The starting design is an 89-residue minibinder that lays a short strand along the edge of its target's β-sheet and rests its second and third helices on the sheet's face. The target is an ABM domain-containing protein from Paenibacillus.

Target sequence: MFVKMYIYHVNLTRIAEYEKIMERADKLYKRYVNYELFYMESEEDPGKFIEVQTYASEELYEIGHKLINKDPEFMDLYQSFEAVLAPHNKEIHEETLRDH

Starting binder: MRRGKARKLKLRISKENPREDLEELLEEFEERYESGEYTDSEILALLAGVIFLAKEYLPDVTEEDLKKFMKVADDPEKAFDFLRRVLSR

Structure prediction before any mutation:
Amino acid sequence: MFVKMYIYHVNLTRIAEYEKIMERADKLYKRYVNYELFYMESEEDPGKFIEVQTYASEELYEIGHKLINKDPEFMDLYQSFEAVLAPHNKEIHEETLRDH
Amino acid sequence: MRRGKARKLKLRISKENPREDLEELLEEFEERYESGEYTDSEILALLAGVIFLAKEYLPDVTEEDLKKFMKVADDPEKAFDFLRRVLSR
Repeated sequence: MFVKMYIYHVNLTRIAEYEKIMERADKLYKRYVNYELFYMESEEDPGKFIEVQTYASEELYEIGHKLINKDPEFMDLYQSFEAVLAPHNKEIHEETLRDH
Repeated sequence: MRRGKARKLKLRISKENPREDLEELLEEFEERYESGEYTDSEILALLAGVIFLAKEYLPDVTEEDLKKFMKVADDPEKAFDFLRRVLSR
């Protein structure tokens, strides 16, 4: 299994937009790769999200993302995602786990 | 039957009692998995989220624990057992 995890803060006034962006992203990704997506909103720190993506292997992740990166919709999605991040905390913490 | 959408969850992990909150989250996920709400691949993704949250909130959880989780992350029962051991330390 290959895991990507992201932690970031979404602008509190744009969470509904964020959720629609995540739905669009899931549809785009699933055109190219079989993966699981969950995202979790913190009740104790509103606007903080933890996003988890899992893939059967790193190879499937890499092949899928080469195709995703070529899709014109991906650039629009990424720009939309950056736009909904909290204006004073746009950091995205990323972790990667891979099987040995 | 399938949700057909990216799955949103609510997460309650406080700085005051993070270990207890993670144990409750793990128990909730196990109950839902046993009731048939999640496929094996779905529950394994959620459990990957649990080990990452454990590393974020618990000072005794390290990158080595994450690597050990990945060795059992093809079997939900083994993954649950591993996480219960980590959270009970």

Binder residues Arg7, Leu9 and Leu11 form backbone hydrogen bonds along target Tyr39, Glu41 and Glu43, while the helices cover a hydrophobic patch that includes target Val3, Met5, Phe38, Ile50 and Leu97. From here on, residues belong to the binder unless marked as the target's. All structures and outcomes are a structural model's predictions, plausible but untested by experiment.

## Mutant 1: positions 10, 52 and 73

Lys10 to Glu, Phe52 to Ile and Ala73 to Leu come together. Lys10 forms a salt bridge with target Glu41, Phe52 touches target Met5 and Glu95, and Ala73 grazes target Met1.

The mutant ranks far below the start and cannot be placed reliably on the target. Charge repulsion or the missing ring could be responsible.

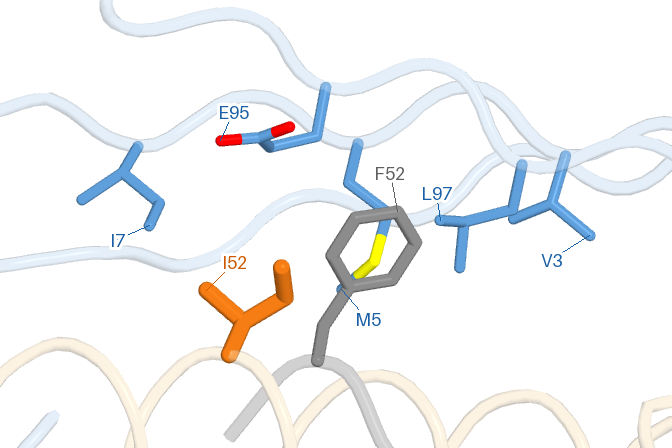
Phe52 to Ile near target Met5 and Glu95, with the old side chain gray, the new one orange and target residues blue. These views use one predicted model apiece and draw its polar contacts as dashes; a bond that most other predictions lack is treated as absent in the text.

## Mutant 2: positions 46, 52 and 67

Next come Leu46 to His, Phe52 to Asn and Lys67 to Asn. Leu46 lies against target Phe38 and Phe52 against target Met5 and Glu95; Lys67 has no lasting partner.

This scores far below the start, again without a dependable docking arrangement. Polar side chains probably suit the hydrophobic patch poorly.

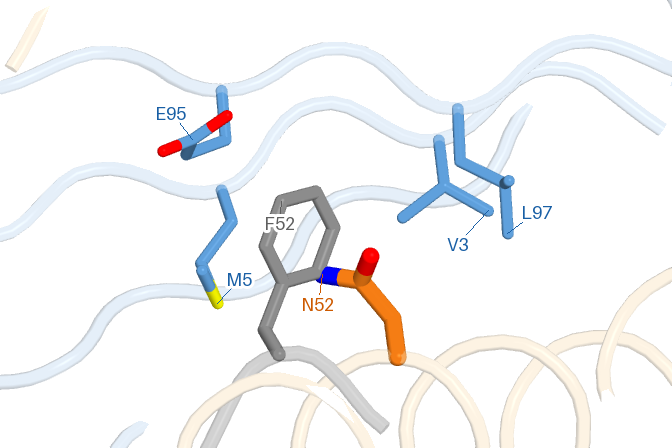
Phe52 to Asn near target Met5 and Glu95.

## Mutant 3: position 52

Phe52 to Tyr adds a hydroxyl to the second helix, beside target Met5 and Glu95.

It is expected to hurt. The tyrosine also reaches target Ile7, but Lys55 loses its salt bridge to target Glu95, which may outweigh that gain.

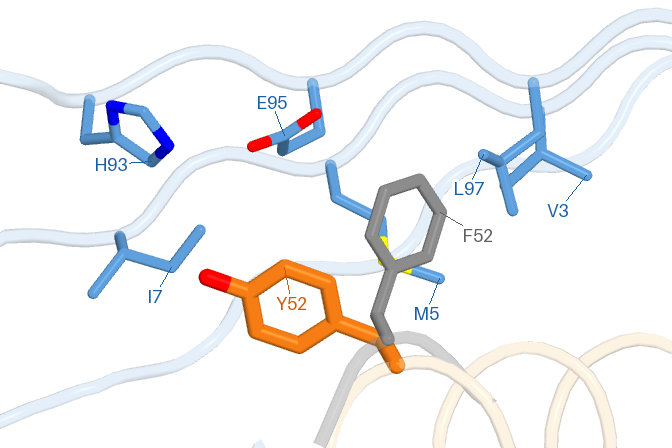
Phe52 to Tyr beside target Met5, Ile7 and Glu95.

## Mutant 4: position 46

Leu46 to Trp enlarges a second-helix side chain resting on target Phe38.

The mutant ranks lower. Tryptophan keeps that contact, but Glu42 loses it, and Ser41's hydrogen bond to target Glu36 disappears. The extra bulk may displace the helix.

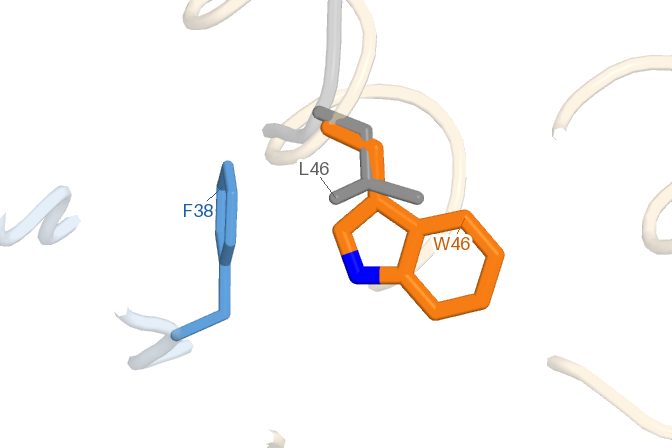
Leu46 to Trp against target Phe38.

## Mutant 5: position 49

Gly49 to Val adds a side chain midway along the second helix, where glycine scarcely reaches target Met40 and Val52.

It comes out ahead in the prediction and becomes the running best. Valine nestles against both residues, probably filling a hydrophobic gap, although the salt bridge from Lys55 to target Glu95 is lost.

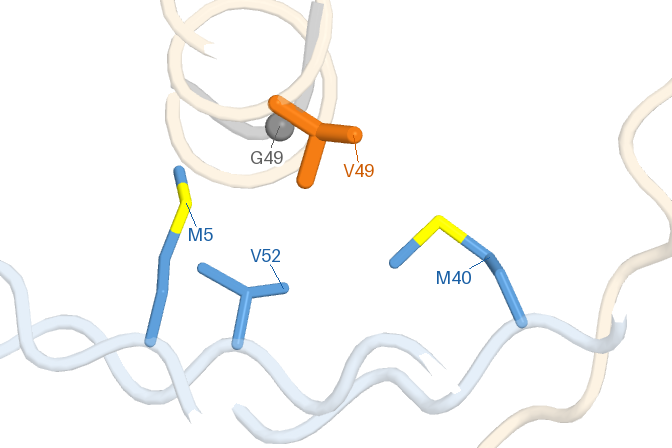
Gly49 to Val among target Met5, Met40 and Val52.

## Mutant 6: position 53

One helical turn along, Leu53 to Val shortens a side chain touching target Ile50.

This is predicted to diminish binding sharply. Valine only brushes that residue, and Leu11 loses target Met40, suggesting that leucine's reach matters.

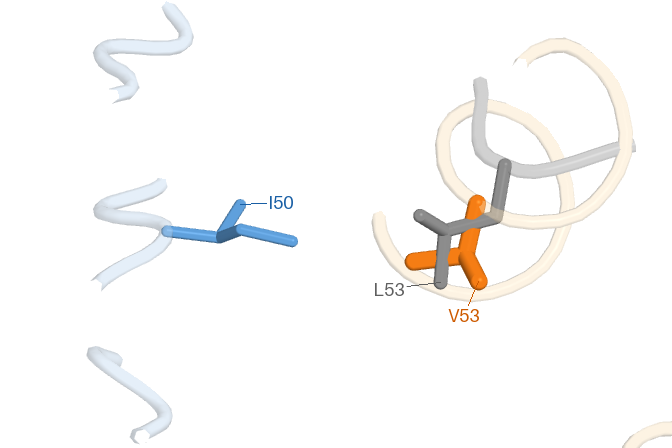
Leu53 to Val beside target Ile50.

## Mutant 7: position 42

Glu42 to Leu replaces a second-helix acid that touches target Phe38 and the similarly charged target Glu36.

The mutant ranks far lower. Leucine keeps both contacts, yet target Glu41 loses its salt bridges to Lys8 and Lys10 and its backbone bond to Leu9. The local contacts don't explain this distant loosening.

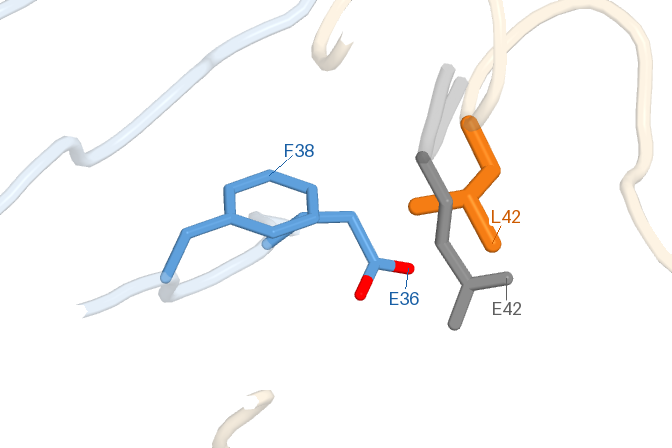
Glu42 to Leu beside target Glu36 and Phe38.

## Mutant 8: position 52

Phe52 to Tyr returns, now with Val49 present and the phenylalanine touching target Met5, Ile7 and Glu95.

This time it scores above the running best and is carried forward. Tyrosine has the same partners, so they don't explain the reversal. Perhaps Val49 seats the ring differently, or the hydroxyl costs less with Lys55's salt bridge already gone.

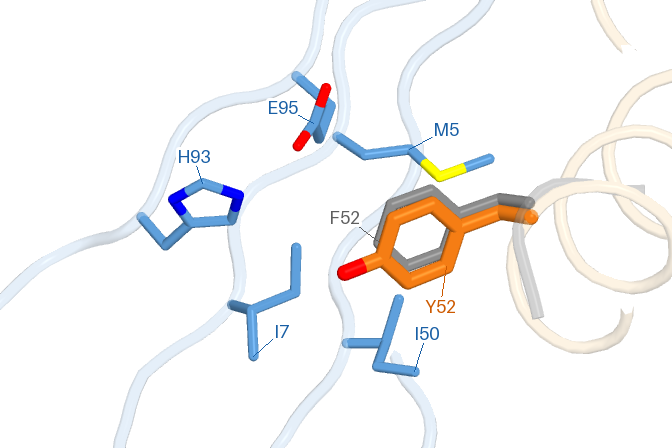
Phe52 to Tyr among target Met5, Ile7, His93 and Glu95.

## Mutant 9: position 46

Leu46 to Phe puts a ring where leucine meets target Phe38.

It comes out behind in the prediction. Phenylalanine touches both target Phe38 and Met40, but contacts shift around the binder's N-terminal end, and Tyr38 loses target Phe38. A rigid ring may crowd this spot.

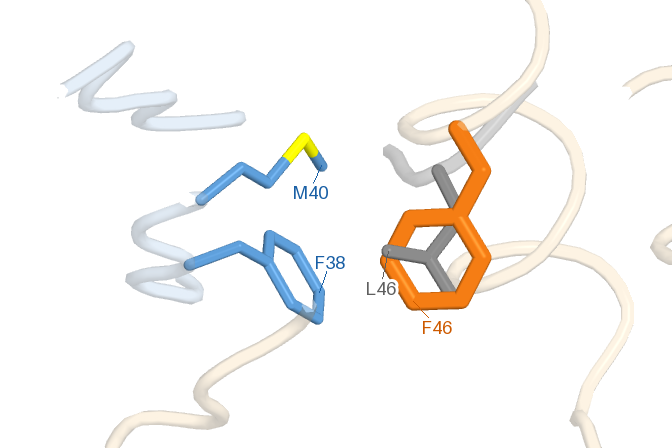
Leu46 to Phe against target Phe38 and Met40.

## Mutant 10: position 8

Lys8 to Ser trims a strand residue that touches target Tyr39 and Phe49 and forms a salt bridge with target Glu19.

The ranking is essentially unchanged, and Lys8 stays. Serine retains only target Tyr39, so the salt bridge seems to contribute little.

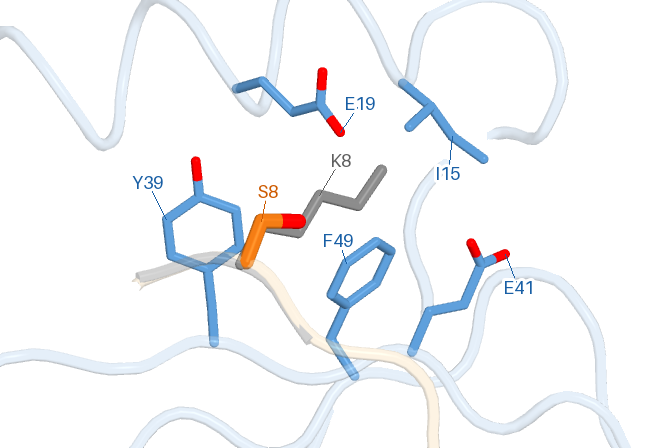
Lys8 to Ser near target Glu19, Tyr39 and Phe49.

## Mutant 11: position 52

Tyr52 to Gln swaps the ring touching target Met5, Ile7 and Glu95 for a flexible amide.

This is expected to hurt badly. Glutamine reaches only target Met5, and probably cannot cover the sheet as a broad aromatic face does.

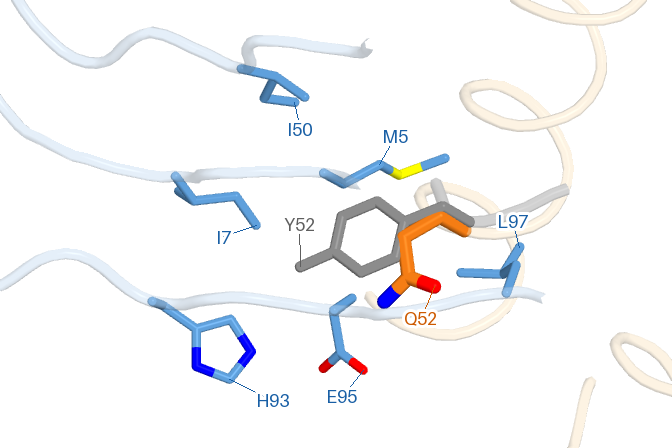
Tyr52 to Gln near target Met5, Ile7 and Glu95.

## Mutant 12: positions 23, 49 and 52

Glu23 to Lys, away from the interface in the first helix, joins Val49 to Met and Tyr52 to Phe. Val49 contacts target Met5, Met40 and Val52; Tyr52 contacts target Met5, Ile7 and Glu95.

The combination ranks lower. Met49 adds target Phe38 and Phe52 adds target Ile50, which Leu53 loses. Methionine may overfill the gap, and the missing hydroxyl may also count.

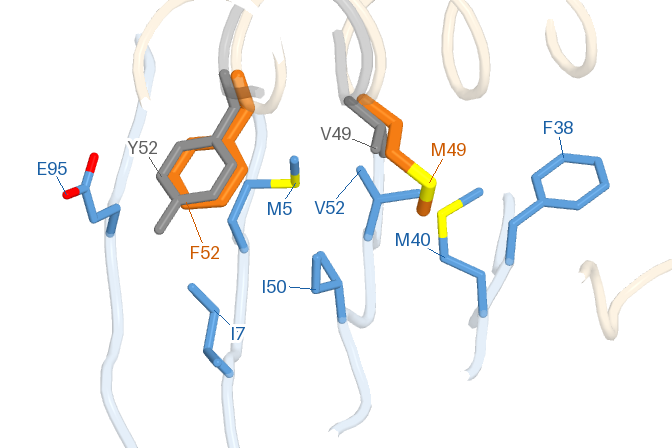
Val49 to Met and Tyr52 to Phe over target Met5, Phe38, Met40 and Ile50.

## Mutant 13: position 46

Leu46 to Ile moves a branch in the side chain facing target Phe38.

It scores far below the running best. That contact survives, but Ser41 no longer rests against target Glu36, nor Lys10 against target Glu43. Since size is unchanged, shape or leucine's stronger preference for helices probably matters.

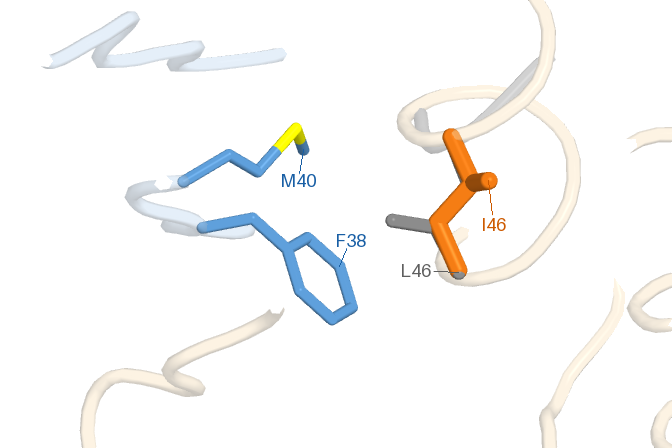
Leu46 to Ile beside target Phe38 and Met40.

## Mutant 14: positions 8, 46 and 70

This mutant combines Lys8 to Tyr, Leu46 to Val and Met70 to Val. Lys8 meets target Glu19, Tyr39 and Phe49, and Leu46 meets target Phe38. Met70, in the third helix, spans target Met1, Val3 and Leu97 through Asp99.

Together they are predicted to diminish binding. Tyr8 hydrogen-bonds to target Glu41 and Val46 keeps its partner, but Val70 loses target Met1 and Val3. Either valine could be too short.

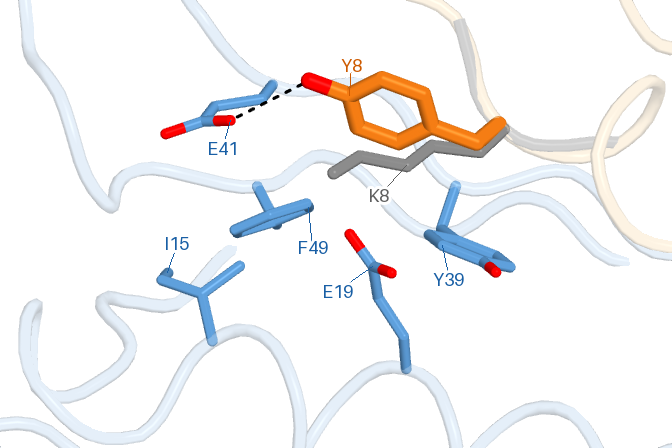
Lys8 to Tyr near target Tyr39, Glu41 and Phe49.

## Mutant 15: positions 7, 9 and 14

Arg7 to Lys, Leu9 to Phe and Ser14 to Ala alter the strand and its flanking loops. Besides their backbone pairing, Arg7 forms a salt bridge with target Glu36 and Leu9 touches target Met40. Ser14 skims target Glu44.

The trio ranks far lower. Pairing persists and Ala14 stays peripheral, but the salt bridge goes, and Phe9 meets target Phe38 as Tyr38 loses it. Crowding there is one possible cause.

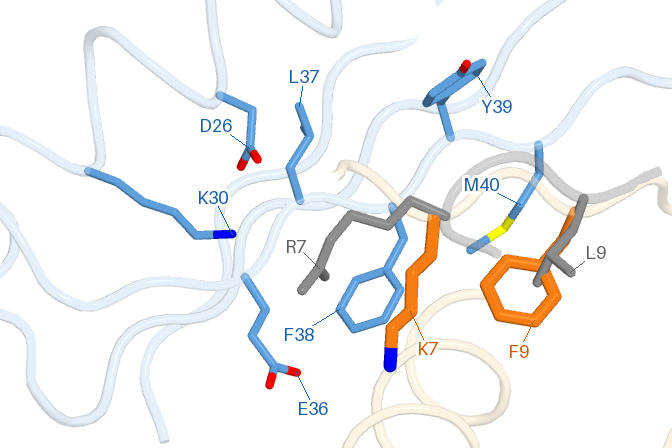
Arg7 to Lys and Leu9 to Phe along target Glu36, Phe38, Tyr39 and Met40.

## Mutant 16: positions 8, 11 and 67

Lys8 to Tyr now accompanies Leu11 to Ile and Lys67 to Glu. Lys8 contacts target Glu19, Tyr39 and Phe49, Leu11 pairs with the sheet and touches target Met40, and Lys67 makes no consistent contact.

The mutant ranks higher and becomes the running best. Tyr8 keeps lysine's neighbors and hydrogen-bonds to target Glu41, Ile11 preserves leucine's contacts, and Glu67 stays off the interface. Tyrosine and isoleucine both favor strands and may steady this one, though no substitution can be credited alone.

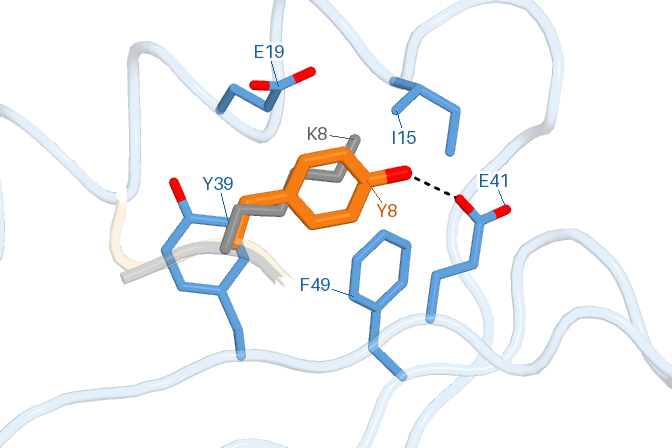
Lys8 to Tyr among target Glu19, Tyr39, Glu41 and Phe49.

## Mutant 17: position 49

Val49 to Leu lengthens the side chain sitting among target Met5, Met40 and Val52.

The prediction puts it behind. Leucine keeps only target Met40 and reaches toward target Ile50, which Leu53 loses. As with methionine, a longer side chain seems to intrude on its neighbor.

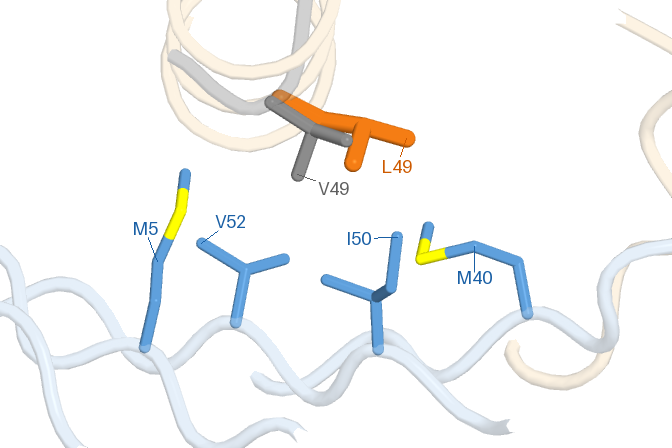
Val49 to Leu among target Met5, Met40, Ile50 and Val52.

## Mutant 18: positions 11, 69 and 73

Ile11 to Met comes with Phe69 to Arg and Ala73 to Leu. Ile11 leans on target Met40, while Phe69 and Ala73 only graze target Met1.

The set is expected to hurt greatly. Met11 shifts to target Ser42 and Ile50, Arg69 brushes target Leu97, and Leu73 settles against target Met1. Losing the grip on target Met40 may matter, or arginine may unsettle the third helix.

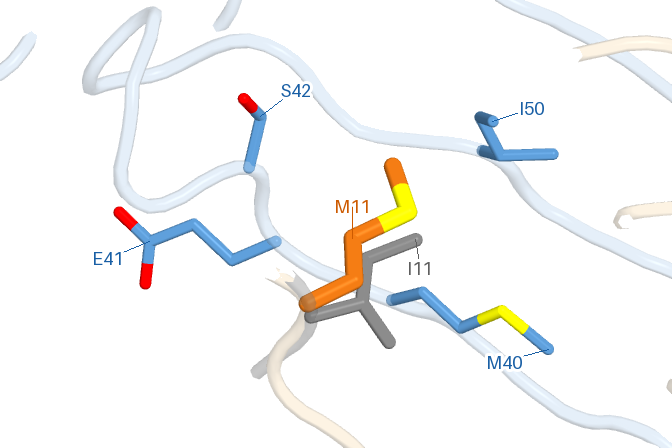
Ile11 to Met near target Met40, Ser42 and Ile50.

## What this target wants

The overall best is mutant 16, which ranks far above the start and has a confidently predicted interface. It carries Lys8 to Tyr, Leu11 to Ile, Gly49 to Val, Phe52 to Tyr and Lys67 to Glu.

Final binder: MRRGKARYLKIRISKENPREDLEELLEEFEERYESGEYTDSEILALLAVVIYLAKEYLPDVTEEDLEKFMKVADDPEKAFDFLRRVLSR

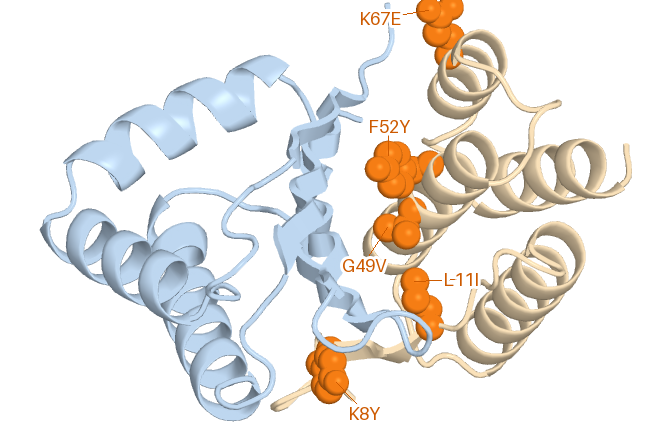
The final complex, with the target pale blue, the binder pale orange and side chains that differ from the start as orange spheres.

The predictions favor a strand paired with target Tyr39 through Glu43, with Leu9 and a branched aliphatic residue at 11 against target Met40. Position 8 is more forgiving, accepting serine and carrying tyrosine in the best design.

Across the sheet's face, they favor closely fitted hydrophobic side chains: leucine at 46 against target Phe38, compact valine at 49 by target Met40 and Val52, and leucine at 53 to reach target Ile50. Position 52 prefers an aromatic ring over target Met5 and Ile7, with tyrosine ahead once Val49 is present. Met70 spans both ends of the target chain, though it is never changed alone.

The changes to avoid, by these predictions, are rings or β-branching at 46, longer side chains at 49, loss of the ring at 52 and shortening at 53. Glu42 also fares much better than leucine, despite its acidic neighbor on the target. On this surface, fit appears to matter more than added hydrophobic bulk.